# Tuning a minibinder against an enoyl-CoA hydratase/isomerase family protein

The starting design is a 94-residue minibinder that lays its first and third helices against the target, an enoyl-CoA hydratase/isomerase family protein from Gammaproteobacteria.

Target sequence: MLQTDWHGQLVELRLDRPPANAFDMALVGALRAAIATLPGAGARALVISGSPGLFSAGLDVPALLALDRDGIRAFWSAYFGLLRDVAGCAVPVLAALTGHSPAGGAVLALHCDYRIGAAGDFRIGFNEVEVGLPIPAAILGVMRATLGYRAARLLTVSGELVDMQRALELGLLDELVAPPDVVPVALARAAELVARPPRAMNLTRLELKRPILDLLDAAGDVELATDYWFSEETQLAMRELARRLTGD

Starting binder: MIREVRLEFKGVQENFYFLKQLQNKDEAETFLKNILTYDDDDDSAENAFAIKAFRRRLKKAGVSEDAKILDYRIEPSPTGNPNDKVLVLTVEEE

Predicted starting complex, target first:
């Protein structure tokens, strides 16, 4: 479900949970474990990548619909914890967005230090509104702090996914490159950061993110996100999505 | 008997989930043969979930397990949304 490839002191964490790299409890746990342990094991930067043509389709809706309220609460706690682990990682974390990155995929990438996207007919954005799921306040706060209010509004309120060039223009992507180059360029950017004096680079990086980390640390969003998940509007939208995905 | 079967896929998630298997002609031929003959009790393939889900859609569309898939194409959806696609299969059945 998660492949770990060392490139010297850089580590590629490749999402590998067929068919869509969808986040369930196990994938979230594997990512959190890797982010928590790899810096102490000698990793000086992390690159999170996906499959050719798809970074991640977001949450594993069929798996989540099988969970009761305690299970959903545990999942949100783990997922928001993952976002905090990425944002506050002791070393830089870059997103190599190897293709489509809707919803939970884009949310994870938003919490990375740098985002490289694949050129081509791919989509990225925050289409949670389309499935009746309000975006948590902490995530909106991170988005405003990262992109500004105008870009945050354009990416969220309508639920419309944008093409990769538009994502670059809005600041969601830092670079846009040919698909075979996404991971190599992310590794090159990571190497450039690692070549800097590490204490100065990482202290500056983390202090620059202090407002984001404060939002993530202060968030009481788990109960609210759990309530939203079980609302009638969200349940109807999620059950229809899952029915189409399972072929039922 | 030879007929066309049309399957609709909505949004990026369904397109990638179902249609990525059809991007390469050789892989598509293997995938389509596998979904009609796949053992429902076999979870060993990495894409077993996607294969089983695709087969359920084919069964709902009335495609028998004995059917032969002769050809396929992917068309834009009549919804006009560029993220929606239609898979058109040419099938041969008794």
């Amino acid at each position: 479900m998660l492949q770990t490839d060392w490139h010297g002191q850089l580590v590629e964490l490749r999402l590998d949970r067929p068919p869509a790299n969808a986040f369930d409890m196990a994938l979230v746990g594997a990512l959190r474990a890797a982010i928590a342990t790899l810096p102490g094991a000698g990793a000086r930067a992390l690159v999170i990548s996906g499959s050719p043509g798809l970074f991640s389709a977001g949450l594993d809706v069929p798996a989540l619909l099988a969970l009761d309220r305690d299970g959903i609460r545990a999942f949100w706690s783990a997922y928001f914890g993952l976002l905090r682990d990425v944002a506050g990682c002791a070393v830089p974390v870059l997103a190599a967005l190897t293709g489509h990155s809707p919803a939970g995929g884009a949310v994870l990438a938003l919490h990375c230090d740098y985002r490289i996207g694949a050129a081509g007919d791919f989509r990225i954005g925050f289409n949670e509104v389309e499935v009746g799921l309000p975006i948590p306040a902490a995530i909106l706060g991170v988005m405003r702090a990262t992109l500004g209010y105008r870009a945050a509004r354009l990416l969220t309120v309508s639920g419309e996914l944008v093409d990769m060039q538009r994502a670059l223009e809005l600041g969601l992507l830092d670079e846009l490159v040919a698909p075979p180059d996404v991971v190599p360029v992310a590794l090159a950017r990571a190497a450039e950061l690692v070549a800097r004096p590490p204490r100065a680079m990482n202290l500056t990086r983390l202090e620059l993110k202090r407002p984001i980390l404060d939002l993530l640390d202060a968030a009481g969003d788990v109960e609210l996100a759990t309530d939203y998940w079980f609302s009638e509007e969200t349940q109807l939208a999620m059950r229809e999505l899952a029915r189409r995905l399972t072929g039922d | 008997m030879i007929r066309e079967v049309r399957l609709e896929f909505k949004g990026v998630q369904e397109n990638f989930y179902f249609l990525k298997q059809l991007q390469n002609k050789d892989e598509a031929e293997t995938f389509l043969k596998n979904i009609l003959t796949y053992d429902d009790d076999d979870d060993s393939a990495e894409n077993a979930f996607a294969i089983k889900a695709f087969r359920r859609r084919l069964k709902k569309a009335g495609v028998s397990e004995d059917a032969k898939i002769l050809d396929y194409r992917i068309e834009p959806s009549p919804t006009g949304n560029p993220n929606d696609k239609v898979l058109v299969l040419t099938v041969e059945e008794e």

On binder helix 1, Val12 sits among the target's His100, Arg123 and Leu161, Glu14 forms a salt bridge with target Arg244, and Tyr17 and Phe18 lean on target Leu245. Helix 3 follows the target's C-terminal tail, where binder Arg56, Arg57 and Lys60 hydrogen-bond to the backbone. Every structure and effect on binding here comes from computation, not experiment.

Each mutant is built on and compared with the incumbent, the best design up to that point.

## The face of helix 1

The first mutant is Phe16Gln, at a ring that rests on the target's Gly53 and Leu54. It is a poorer predicted binder and is dropped. No reliable pose emerges, but a fairly long polar side chain may be ill suited to this largely nonpolar patch.

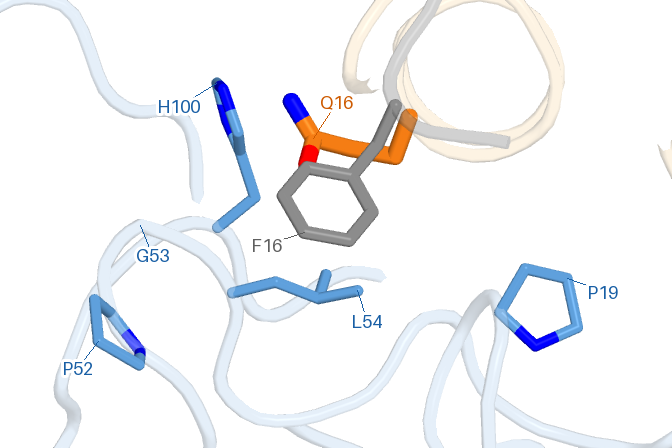
Phe16Gln near target Pro19, Gly53 and Leu54, with the old side chain gray, the new one orange and target residues blue. Only one of the repeated predictions is pictured each time, with dashes for its possible hydrogen bonds; the description keeps to bonds found in a majority of the models.

Val12Ile adds a carbon to the side chain touching target His100, Arg123 and Leu161. The modelled interface is essentially as good as before, and valine stays. The isoleucine's placement is uncertain, though such a similar branched hydrophobe could plausibly do the same job.

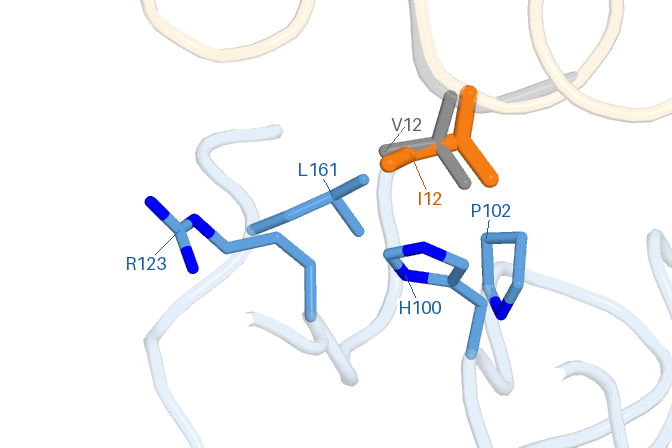
Val12Ile among target His100, Pro102, Arg123 and Leu161.

Gln13Trp replaces a glutamine that lies against target Ala57. This mutant underperforms in silico, so glutamine is kept. Without a trustworthy pose, one can only suggest that the indole is too bulky for the spot or lacks the amide's hydrogen-bonding options.

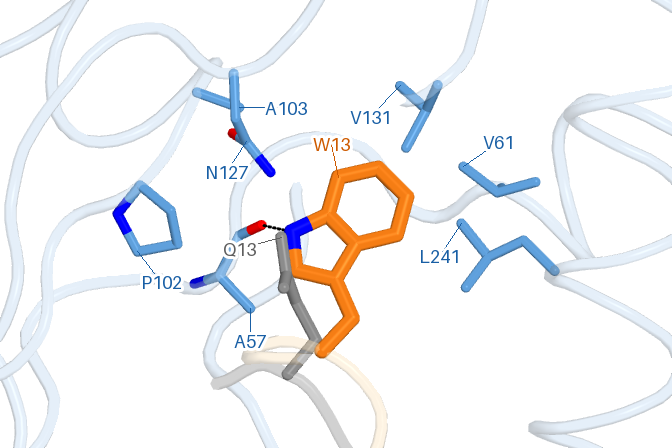
Gln13Trp with target Ala57, Pro102, Asn127 and Val131.

## Helix 3 and the region around target Arg123

Val12His/Phe49Leu/Lys60His alters both contact helices. Val12 occupies the patch by target Arg123, Phe49 touches target Thr246, and Lys60 hydrogen-bonds to the backbone of target Asp248 while lying near the like-charged Arg243. The combination is expected to be a weaker binder and is discarded. Its pose is unresolved, and the cost could come from added polarity at 12, the missing ring at 49 or the shorter reach at 60.

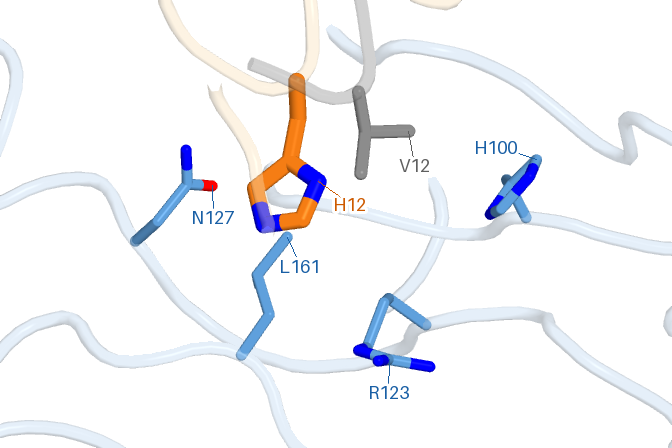
Val12His beside target His100, Arg123, Asn127 and Leu161.

Asn83Asp changes a binder loop residue that only grazes target Arg123. The modelled interface improves, making this the incumbent. Asp83 now lies against Arg123 and forms a salt bridge with it. Since asparagine and aspartate are nearly the same shape, the negative charge is the likely cause.

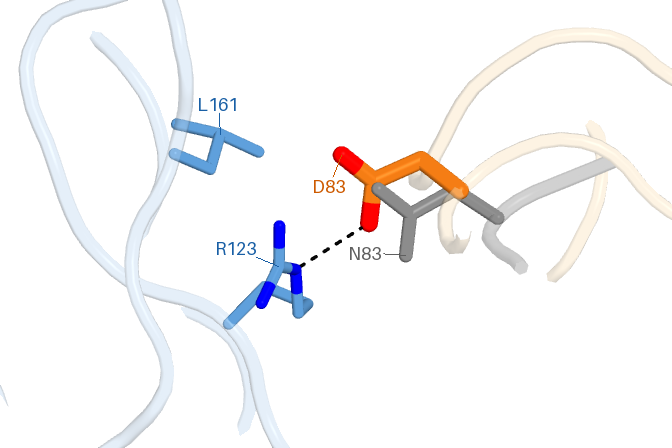
Asn83Asp next to target Arg123 and Leu161.

## Around target Pro19 and Leu54

In this incumbent, Phe16 contacts the target's Pro19 and Leu54, and the next mutation is Phe16Pro. The result is a far poorer predicted binder, which is set aside. There is no dependable pose to inspect, but proline lacks the backbone NH used in helical hydrogen bonding and may distort helix 1 in the middle of its binding face.

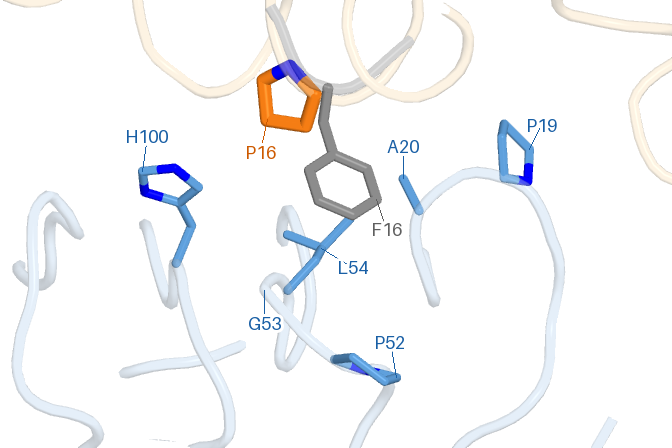
Phe16Pro near target Pro19, Ala20, Gly53 and Leu54.

Phe16Ala trims the same ring, with its Pro19 and Leu54 contacts, to a methyl group. It outperforms the incumbent in silico by a wide margin and replaces it. Ala16 still touches target Leu54, and its neighbours gain contacts: binder Gln13 meets target Pro102 and hydrogen-bonds to Asn127, while binder Glu14 reaches target Leu245.

A reasonable inference is that a small, helix-friendly residue lets the whole helix seat better. Glutamine would keep much of the bulk, and proline would remove it at the backbone's expense. A large side chain can touch the target and still be in the way.

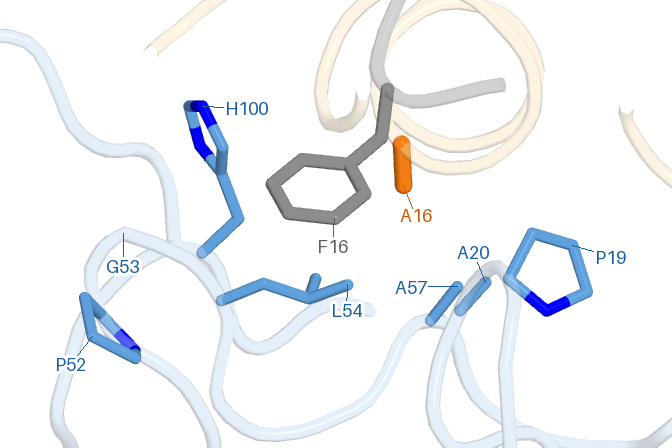
Phe16Ala with target Pro19, Leu54, Ala57 and His100.

Phe18Val/Phe49Asp exchanges two aromatics. Phe18 rests on target Leu245, and Phe49 now spans target Pro19, Leu245 and Thr246. The modelled interface deteriorates sharply, and both rings are retained. No clear pose is found. A carboxylate on this mostly nonpolar surface is probably costly, and valine may fall short of Leu245, but the two effects cannot be separated.

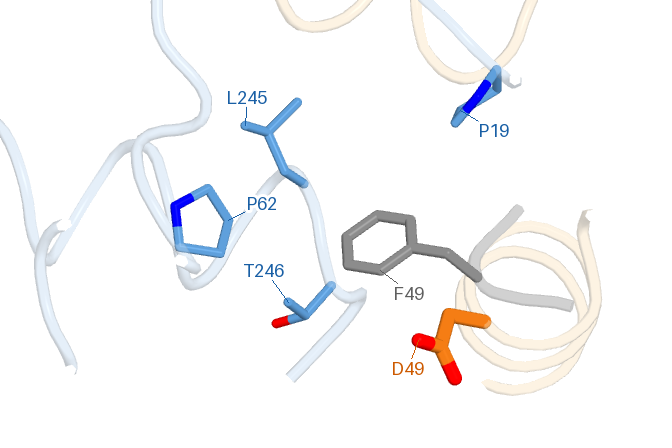
Phe49Asp facing target Pro19, Pro62, Leu245 and Thr246.

## Along helix 1

Val12Ile/Lys20His changes the valine touching target His100, Pro102, Arg123 and Leu161, together with a lysine lying on target Leu54. The pair is expected to be a stronger binder, and both mutations are carried forward. Ile12 keeps valine's partners, while His20 stays on Leu54 and adds a hydrogen bond to the backbone of target Pro52. Binder Gln13 loses its Pro102 contact. The earlier neutral result for Val12Ile hints at a role for His20, but that was on a different background, so the gain belongs to the pair.

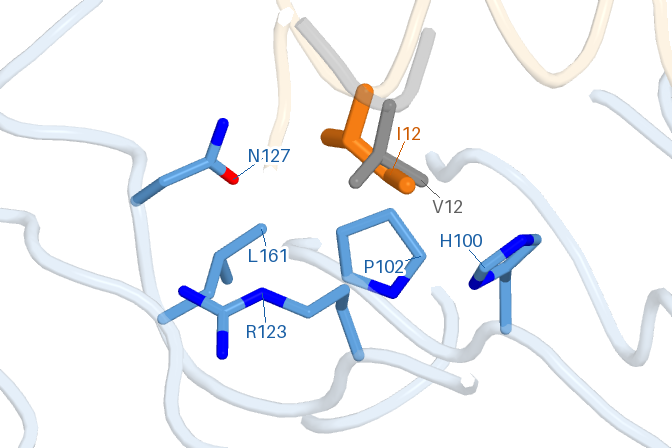
Val12Ile surrounded by target His100, Pro102, Arg123, Asn127 and Leu161.

Gln23Glu puts a charge on a residue that just brushes target Gly53. Predicted binding hardly moves, and the incumbent stands. Glu23 only skims target Pro52 and Gly53, neither of which offers a countercharge, which probably explains the indifference.

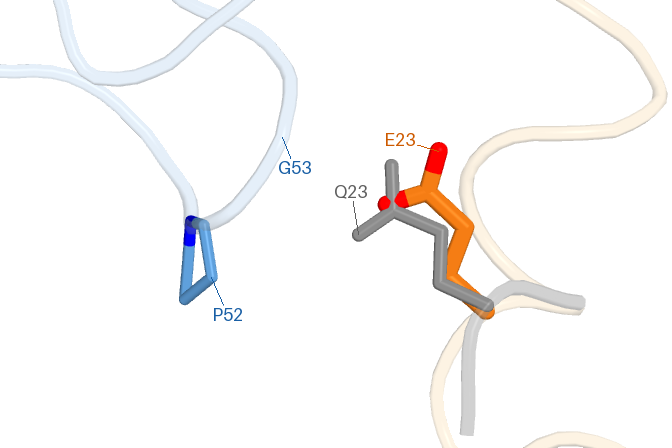
Gln23Glu near target Pro52 and Gly53.

Phe18Trp enlarges the ring that sits on target Leu245. It underperforms in silico and is not kept. Tryptophan retains Leu245 and also reaches target Arg244 and Gly247, so the contacts alone do not explain the loss. Touching more of the target need not mean fitting it better.

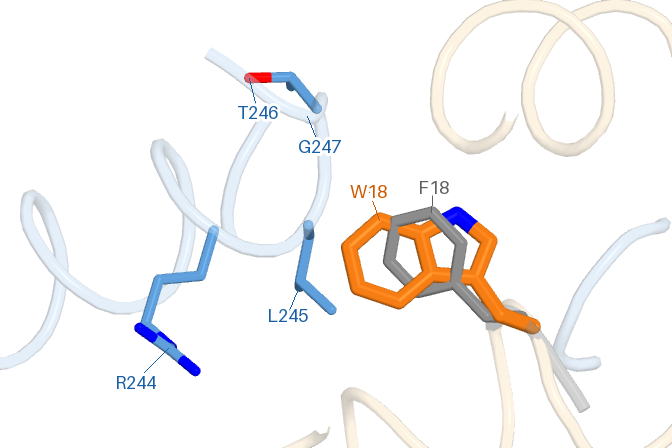
Phe18Trp against target Arg244, Leu245, Thr246 and Gly247.

Next comes His20Pro/Gln23Glu/Arg55Lys. His20 has its contacts with target Pro52 and Leu54, Gln23 is at the fringe by target Gly53, and Arg55 has no lasting target partner. This is a poorer predicted binder, leaving the incumbent in place. Pro20 still touches Leu54 but gives up the hydrogen bond, and binder Arg57 loses contact with target Gly247. Proline is the natural suspect, given that Gln23Glu was neutral alone, although it is not tested separately.

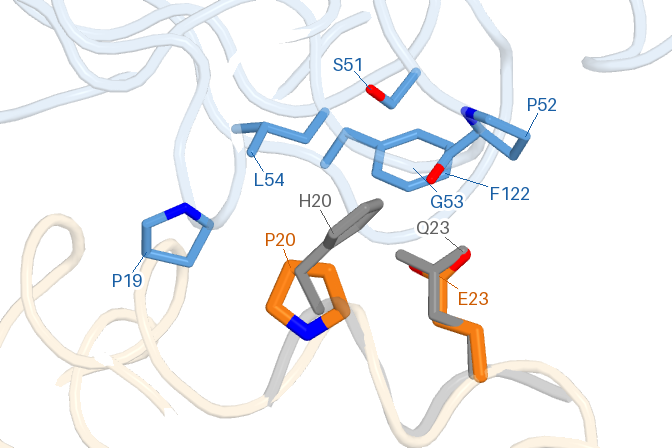
His20Pro and Gln23Glu with target Ser51, Pro52, Gly53 and Leu54.

## The loops and edges of the interface

Asp83Lys reverses the charge of the loop residue paired with target Arg123. The modelled interface deteriorates, so aspartate remains. The salt bridge is gone, and Lys83 makes only glancing contact with target Arg123, Glu160 and Leu161. Aspartate has now beaten both a neutral and a positive residue here, which supports charge pairing as the explanation.

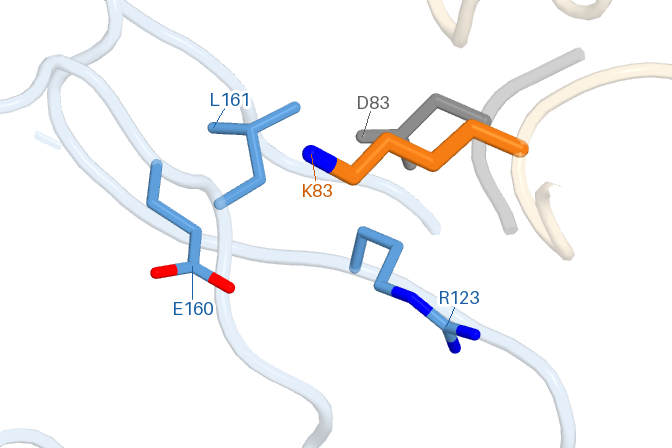
Asp83Lys beside target Arg123, Glu160 and Leu161.

In Gln21Pro/Arg55Lys/Glu94Asp, the old glutamine lightly touches target Pro19, while the other two residues make no consistent target contact. The mutant is a better predicted binder and becomes the incumbent. Pro21 still only grazes Pro19, and Lys55 and Asp94 find no steady partner, so the contacts leave the gain unexplained. A subtle change in the binder's own shape is possible, but no single mutation can be credited.

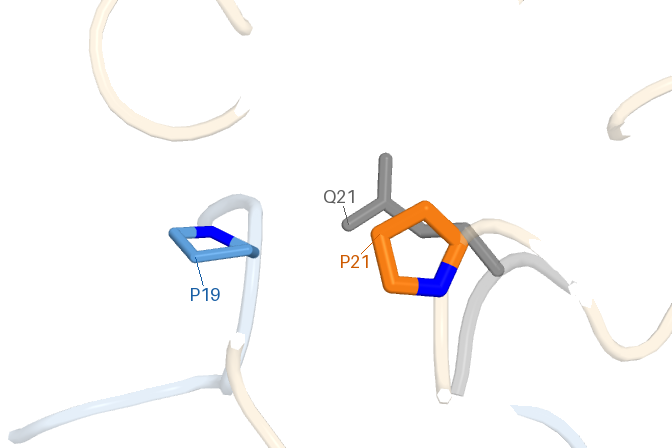
Gln21Pro next to target Pro19.

Ile12Met/Glu46Arg changes the isoleucine among target His100, Pro102, Arg123 and Leu161, along with a loop glutamate resting on target Pro18. It comes out about level in silico and is not adopted. Met12 keeps the same partners. Arg46 stays on Pro18 and gains a salt bridge to target Asp16 plus a hydrogen bond to its backbone, but binder Asp83 no longer nestles against Arg123. These gains and losses may cancel.

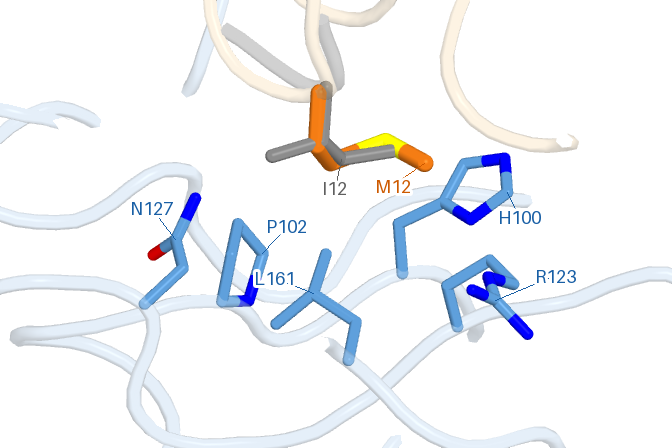
Ile12Met among target His100, Pro102, Arg123 and Leu161.

## The whole interface

The best design overall carries Val12Ile/Phe16Ala/Lys20His/Gln21Pro/Arg55Lys/Asn83Asp/Glu94Asp. It is expected to be a far stronger binder than the starting design, and its modelled pose is well defined.

Final binder: MIREVRLEFKGIQENAYFLHPLQNKDEAETFLKNILTYDDDDDSAENAFAIKAFKRRLKKAGVSEDAKILDYRIEPSPTGNPDDKVLVLTVEED

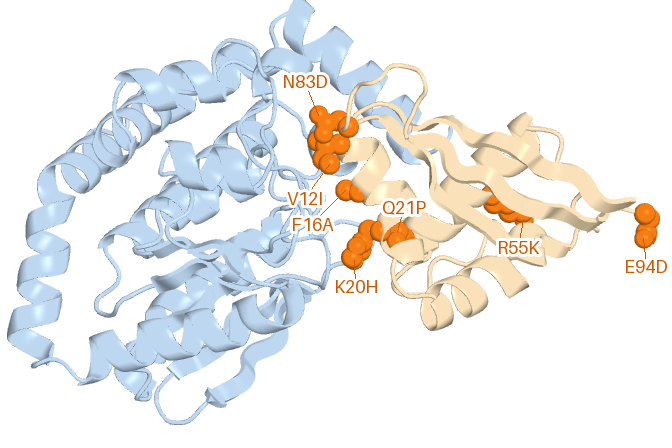
The final complex, with the target pale blue, the binder pale orange and side chains that differ from the start as orange spheres.

On binder helix 1, the predictions favor a medium-sized hydrophobe at 12 for the target's His100, Pro102 and Leu161, glutamine at 13 to hydrogen-bond with target Ala57 and Asn127, and above all a small alanine at 16 against target Leu54. Histidine at 20 also lies on Leu54, although its hydrogen bond to Pro52 does not persist in the final model.

The binder's aromatic residues Tyr17, Phe18 and Phe49 together cover the target's Pro19 and Leu245. The target's tail is held by Glu14, paired with Arg244, and by the long basic side chains at 56, 57 and 60, although none of these charged positions is varied alone. Near the binder loop, the models favor an acid at 83 facing target Arg123, and they show binder Lys85 pairing with target Asp121.

The predictions argue against phenylalanine, glutamine or proline at 16, tryptophan at 13 or 18, lysine at 83, and swapping the rings at 18 and 49 for valine and aspartate together. Proline has to be judged site by site, since it appears in a losing combination at 20 and a winning one at 21.